The starting design was a 125-residue nanobody directed at beta-alanyl-CoA:ammonia lyase from Clostridium, and it sat on the target mainly through CDR2 and CDR3. Everything said here about structures and binding comes from computational prediction, not measurement. Residues are numbered sequentially along each chain, without an antibody scheme.

Target sequence: MRETAVLNKKISTEDFANDRGIINVTRQFDYWGDVETEIMILCFGDESLCLGYHNAEFYEDVYLGDYLEFKATLIKSGNTSRTIRLETYKIATPTWRINKGNVPKELMTYFEKPKLIAEATSILVVKKELQRGEQPDGIIRDPWREVKL

Starting nanobody: QVQLVETGGGLVQAGGSLRLSCAASGRTFRDHIMAWFRQAPGTEREFVALILTLGSTIYADSVKGRFVISRDNDKNMAYLQMNSLKSEDTAIYYCGAKRPSFGGRVFRAEGYDYWGQGTQVTVSS

Structure prediction before any mutation:
């Protein structure tokens, strides 16, 4: 059973940076959605319903060209609910952002450790009739099987 | 908006292979779950395979071990490699796309936002 999913992403123009080169924090929710959906669809069943987010915090702006890691981790399971830890790490930033010298525009500065720049917790639900495969209760479900009358 | 075009269908002998391609245009391809569904006459459109935005794959039991779905986000392409084809694989194959969404369905055709026109695969005995 997969408990972690990761997306590495270089922030580009498709992420709609403003005139200061900063992307909206809502874009991080998009990428967190991708990593948590990976866990939910792969391991638990058809797409889940999000009940909410708790304790979403954003510590740094994200700039065009930043190289990020978005991470989802399954931390708690109920009968139908799944609690997912969401994290964003900044792995690298364009060198020209932190060095005003004449540097190549494509040169990247990597941090020695990925820097945690955002985090949240999400609560997702997969109804039992939409669950598939092995579940935390040990029951294997198959929603593709047609129910005989 | 995303436009999808399937190619690669055709007539093939049982035991043979085909590779289907799905070319996408429009909005960001990499943000979409990609899937193949198929429909034989007199049946519902049935799930064949999907590939998630992060590259994980899921297959219907009837094709597991014979079919391989893949994607190339740089080329906006999804592929279905079909091996060891059987006559019961004869169908129109459709490429579908959707963004991951809460409350959506990925194993049902009605859960997908965009479809190609379909490509016919015919497996002769």
């Amino acid at each position: 059973m997969r408990e972690t999913a990761v997306l590495n992403k270089k922030i580009s123009t498709e992420d709609f940076a403003n005139d200061r080169g900063i992307i909206n924090v809502t874009r991080q929710f998009d990428y967190w959605g991708d990593v948590e959906t990976e866990i939910m669809i792969l391991c638990f069943g058809d797409e889940s319903l999000c009940l909410g987010y708790h304790n979403a915090e954003f510590y740094e702006d994200v700039y065009l060209g930043d190289y990020l890691e978005f991470k989802a981790t399954l931390i708690k399971s109920g009968n139908t609910s799944r609690t997912i830890r969401l994290e964003t790490y900044k792995i690298a930033t364009p060198t020209w952002r932190i060095n005003k010298g004449n540097v190549p525009k494509e040169l990247m500065t990597y941090f020695e450790k990925p820097k945690l720049i955002a985090e949240a917790t999400s609560i997702l639900v997969v109804k039992k009739e939409l669950q598939r495969g092995e579940q935390p209760d040990g029951i294997i479900r198959d929603p593709w099987r047609e129910v005989k009358l | 908006q995303v436009q999808l075009v399937e190619t690669g269908g055709g007539l093939v002998q049982a035991g043979g292979s085909l590779r289907l391609s799905c070319a996408a245009s429009g909005r960001t391809f990499r943000d979409h779950i990609m899937a193949w569904f198929r429909q034989a006459p007199g049946t519902e459109r049935e799930f064949v395979a999907l590939i998630l935005t992060l590259g994980s794959t899921i297959y219907a039991d009837s094709v597991k071990g014979r079919f391989v779905i893949s994607r190339d986000n740089d080329k906006n392409m999804a592929y279905l490699q079909m091996n060891s084809l059987k006559s019961e694989d004869t169908a129109i194959y459709y490429c579908g796309a959707k963004r991951p969404s809460f409350g959506g369905r990925v194993f049902r055709a009605e859960g997908y936002d965009y479809w190609g026109q379909g490509t016919q695969v015919t497996v002769s005995s």

In CDR2, Leu52, Leu54, Ser56 and Ile58 lay along a target helix bearing Glu38, Ile41 and Leu42. CDR3 met an acidic target loop, with Lys98 paired to Glu47 and Arg105 to Asp46, while the nanobody's Phe107 rested against the target's Asp46, Arg132 and Trp144. Each new design was made from the best one so far, called the template.

The first design carried S56R in CDR2, where the serine had hydrogen-bonded to the target's Arg2 and Glu38 and leaned on Leu42. Against the target, the S56R form was predicted to perform worse than the template. The arginine kept the Leu42 contact and formed a salt bridge with Glu38, but brought its positive charge close to Arg2. Repulsion and extra bulk may have outweighed the new pairing.

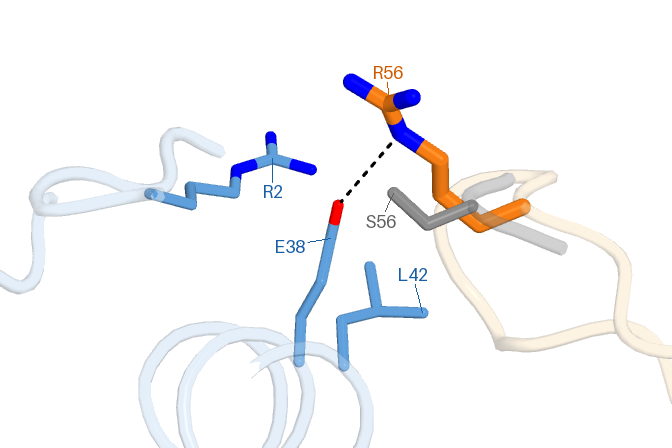
S56R beside the target's Arg2, Glu38 and Leu42, with the old side chain gray, the new one orange and target residues blue. Here and below, any dashes link polar atoms that lie close in one sampled model; the description keeps to bonds found in a majority of the models.

Next door, T57M replaced a threonine that only grazed the target's Leu42. The T57M variant was predicted to bind about as well as the template, which stayed in place. The methionine found no lasting partner, suggesting that this side chain contributed little to the interface.

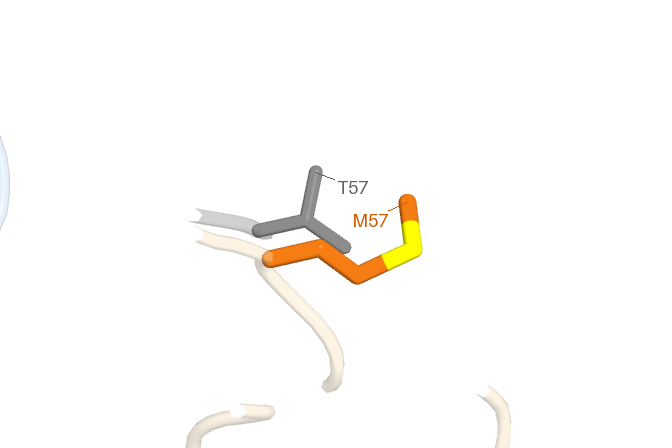
T57M, with no target residue near enough to draw.

L52F changed a CDR2 leucine nestled against Glu38 and Ile41 of the target helix. With L52F, the predicted association seemed to deteriorate sharply. No reliable binding pose emerged, so there were no new contacts to inspect. A rigid aromatic ring may have been too large for the space the leucine filled.

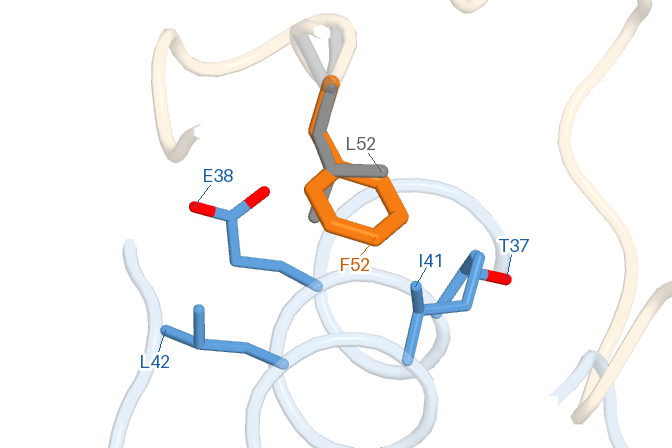
L52F laid onto the template's pose, with the target's Thr37, Glu38, Ile41 and Leu42.

Another design combined R30Y, at a CDR1 arginine with no steady target contact, and L52P, at that same leucine on Glu38 and Ile41. This form performed worse than the template in the predictions. Tyr30 just brushed the target's Leu7 and Lys9, while Pro52 kept Glu38 but lost Ile41. A poorer fit to the helix was a plausible cause, although the two mutations were not separated.

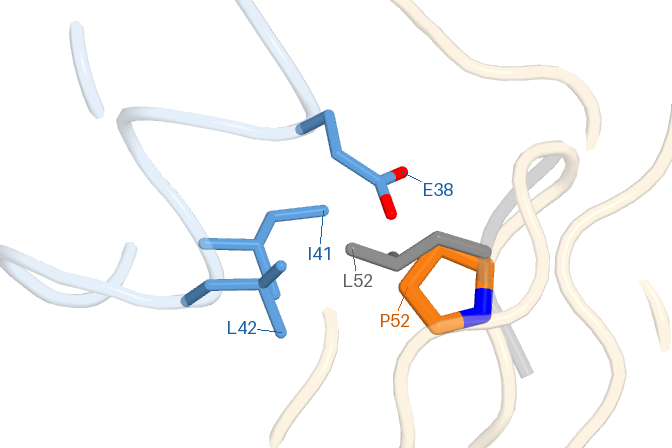
L52P with the target's Glu38, Ile41 and Leu42.

In CDR3, R99G removed an arginine whose only notable encounter was with a like charge, the target's Arg27. The R99G variant was predicted to bind far worse. It could not be placed on the target with confidence, which the contacts did not explain. Glycine allows much more backbone freedom and may have unsettled the loop.

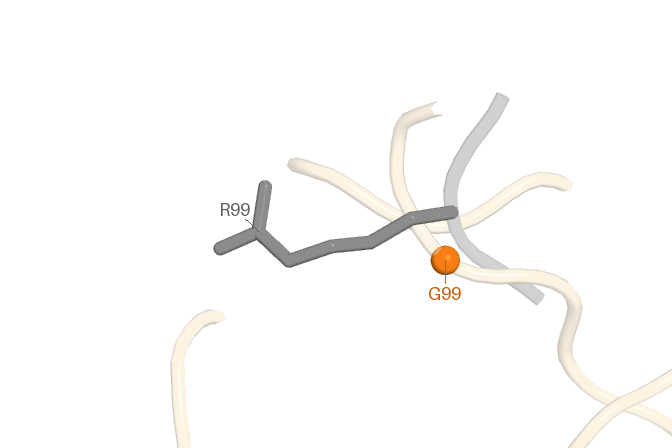
R99G laid onto the template's pose, with no target residue within drawing range.

I33L and F102K came together. Ile33 in CDR1 had lightly touched the target's Ile41 and Glu47, and Phe102 in CDR3 had packed against its Cys50 and Leu124. With both mutations, the modelled association seemed to improve, and this design became the template. Leu33 still grazed Ile41, Lys102 only skimmed Glu47, and the framework's Asp61 no longer sat near the target's like-charged Asp142. Lysine might suit this acidic neighborhood, but the sparse contacts did not explain the gain, and neither mutation could be credited alone.

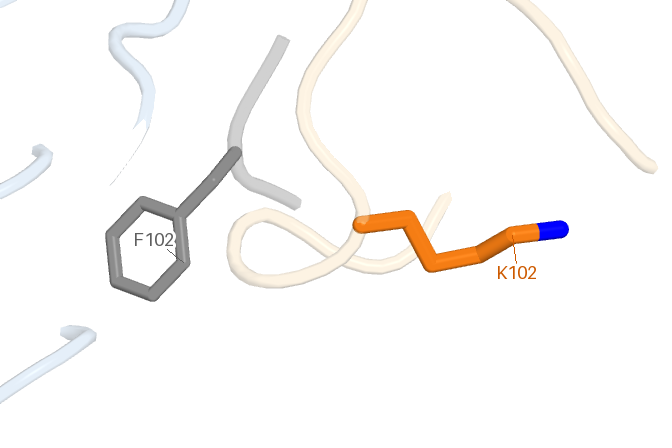
F102K with the old binder laid onto the new pose, and no target residue close enough to show.

F107M altered the CDR3 phenylalanine that packed against the target's Asp46, Arg132 and Trp144 and hydrogen-bonded to Asp46 through the backbone. The F107M form was predicted to perform worse than the template. Methionine kept all those contacts, but elsewhere Lys98 lost its salt bridge and Ser101 its backbone hydrogen bond to the target's Glu47. A flexible chain probably filled this site less well than a broad, nonpolar ring.

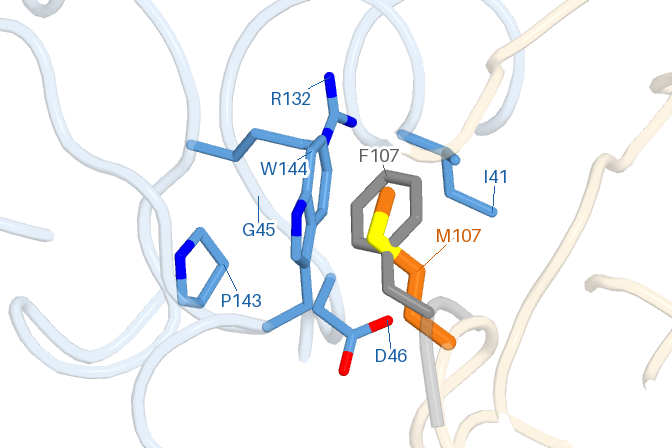
F107M among the target's Ile41, Gly45, Asp46, Arg132, Pro143 and Trp144.

G103P replaced a CDR3 glycine in only faint contact with the target's Glu47, Ser48 and Leu49. The G103P variant was predicted to bind better and became the template, carrying I33L and F102K with it. The proline packed against Leu49 on a target strand, and the nanobody's Val106 gained a backbone-to-backbone hydrogen bond with Asp46. Proline probably both supplied a nonpolar surface and stiffened the loop in a useful shape. The same Lys98 and Ser101 links to Glu47 disappeared here too, so they were apparently dispensable.

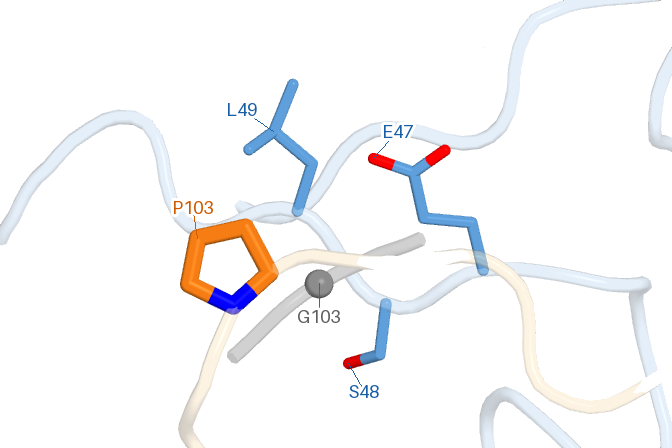
G103P next to the target's Glu47, Ser48 and Leu49.

G104N changed the adjacent glycine, which lay at the fringe of the target's Asp46 and Glu47. With G104N, the predicted association seemed to weaken. Asparagine made no firmer contact, and the nanobody's Arg105 switched its salt bridge from Asp46 to Glu47. The glycine may have permitted a turn that aimed Arg105 at Asp46.

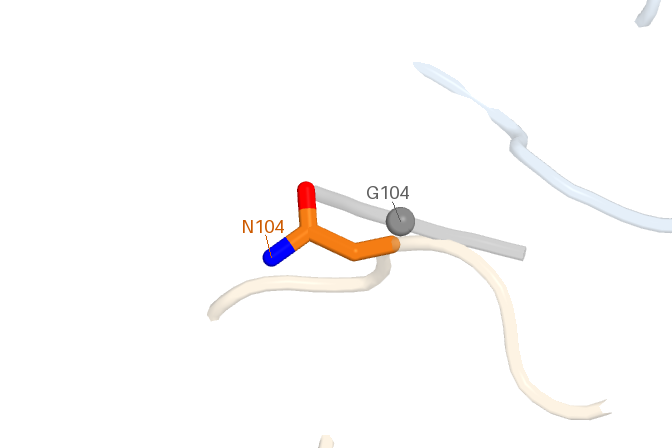
G104N, with no target residue close enough to appear.

Two CDR1 mutations followed, D31K and M34I. In the template, Asp31 formed a salt bridge with the target's Arg27, whereas Met34 had no persistent target contact. This form was predicted to perform far worse than the template. Lys31 paired with the target's Asp30 but stood near the positive Arg27, and Ile34 stayed out of contact. The nanobody's own Arg27 also left the target's Phe16. Charge reversal was the likelier culprit, though an effect of M34I on the fold could not be excluded.

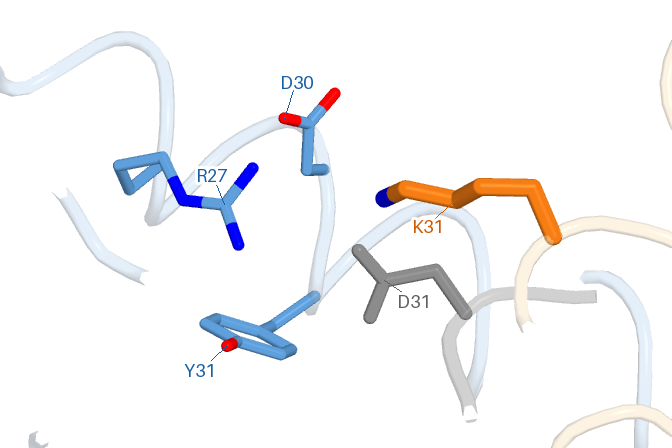
D31K with the target's Arg27, Asp30 and Tyr31.

S56Q returned to the CDR2 serine, which now hydrogen-bonded to the target's Glu38 and rested on Leu42. The S56Q variant was expected from its model to bind worse. Glutamine kept Leu42 but lost the hydrogen bond, the nanobody's Thr53 engaged Glu38 instead, and CDR1 lost its contacts with the target's Phe16 and Arg27. Since arginine and glutamine both fell short here, length probably mattered regardless of charge.

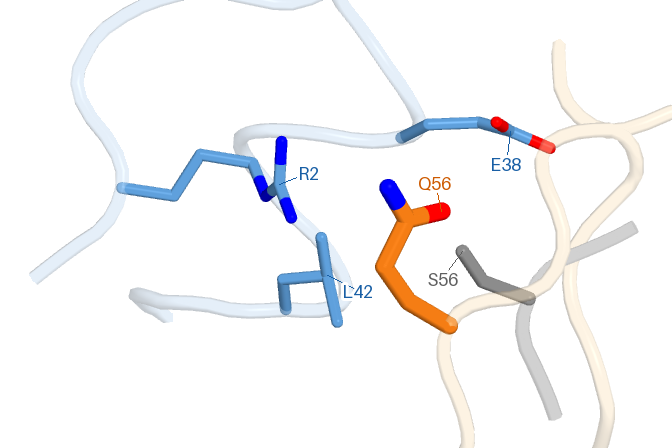
S56Q with the target's Arg2, Glu38 and Leu42.

L54V was then paired with F107H. Leu54 in CDR2 had lain on Asp34 and Glu38 of the target helix, and Phe107 in CDR3 on the target's Asp46 and Arg132. With this pair, the computed association seemed to deteriorate greatly. Val54 packed against the target's Arg2 and Ala5 and made a backbone hydrogen bond to Glu38, His107 moved to Val147, and CDR1 again lost Phe16 and Arg27. Such scattered changes suggested a shifted pose, but this design could not show which mutation was responsible.

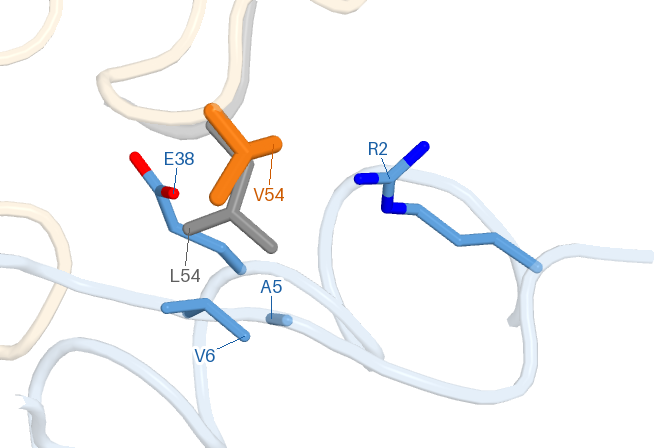
L54V with the old binder laid onto the new pose, near the target's Arg2, Ala5, Val6 and Glu38.

R105P replaced the CDR3 arginine that formed a salt bridge with the target's Asp46 and packed against both it and Leu130. The R105P form was predicted to perform far worse than the template. Proline made only glancing contact with Asp46 and Glu47. It had neither the charge nor the reach of arginine, and its ring may also have bent the loop unfavorably.

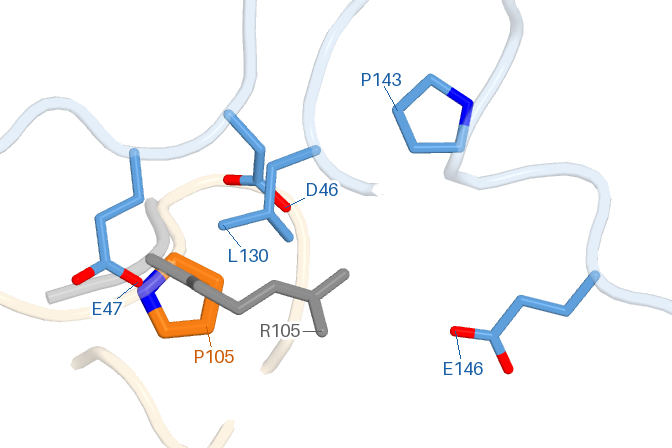
R105P with the target's Asp46, Glu47, Leu130, Pro143 and Glu146.

I58V shortened a CDR2 isoleucine that lay against the target's Ile41 and Leu42. The I58V variant was predicted to bind about as well, and the template was retained. Valine only brushed Leu42 and Arg132, so close packing at this position appeared to matter little.

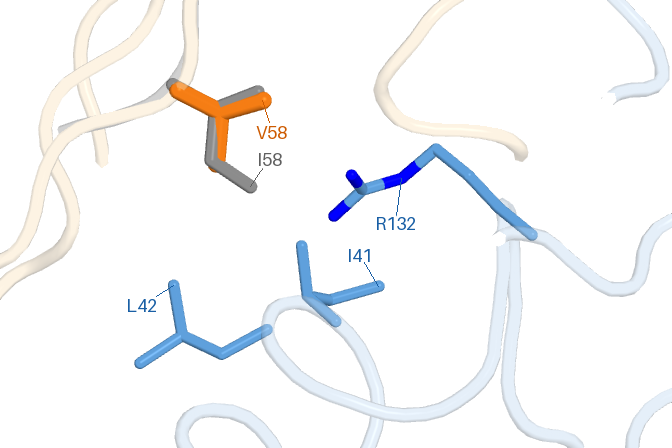
I58V with the target's Ile41, Leu42 and Arg132.

F107H was also made alone, replacing the ring that sat against the target's Asp46 and Arg132. With F107H, the predicted association seemed to deteriorate severely. Histidine packed against Trp144 instead, the backbone hydrogen bond to Asp46 was gone, and CDR1 lost Phe16 and Arg27. This mutation could therefore have accounted for the earlier double mutant's decline, leaving L54V unresolved. Together with the methionine result, it suggested that the site preferred a ring that was both large and nonpolar.

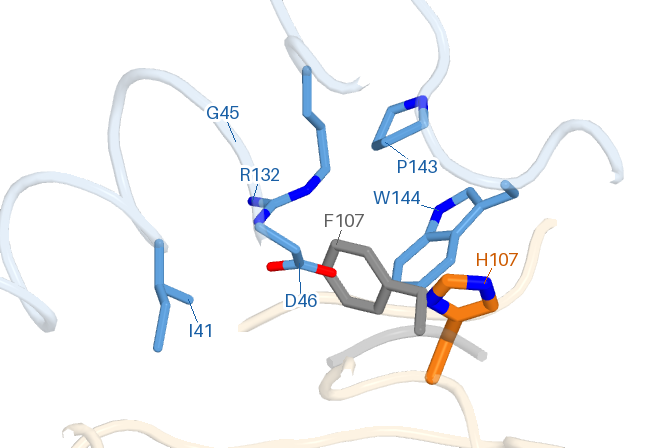
F107H among the target's Ile41, Gly45, Asp46, Arg132, Pro143 and Trp144.

The best design overall carried I33L, F102K and G103P. It was predicted to bind far better than the starting nanobody, with moderate confidence in the modelled interface.

Final nanobody: QVQLVETGGGLVQAGGSLRLSCAASGRTFRDHLMAWFRQAPGTEREFVALILTLGSTIYADSVKGRFVISRDNDKNMAYLQMNSLKSEDTAIYYCGAKRPSKPGRVFRAEGYDYWGQGTQVTVSS

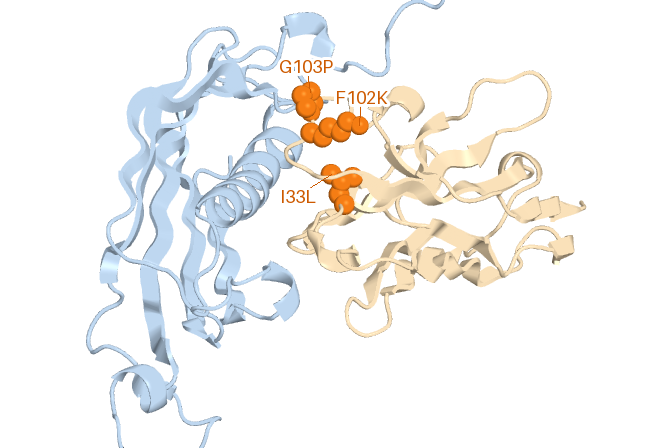
The whole final complex, with the target pale blue, the nanobody pale orange and the side chains that differ from the start as orange spheres.

For this target, the predictions favored a binder that covered the Glu38, Ile41 and Leu42 helix while gripping the Asp46 loop. On the helix, that meant a mid-sized aliphatic leucine at binder position 52 and a small hydrogen-bonding serine at 56, with more latitude at 57 and 58. In CDR3, they favored proline at 103 against the target's Leu49, glycine at 104, a long, positive arginine at 105 for Asp46, and phenylalanine at 107 against Asp46 and Arg132. Leu33 and Lys102 were supported only as a pair, and the evidence for an acidic residue at 31, facing the target's Arg27, also came from a double mutant. The predictions argued against bulk at 52 or 56, glycine at 99, proline at 105, and a flexible or polar replacement for Phe107.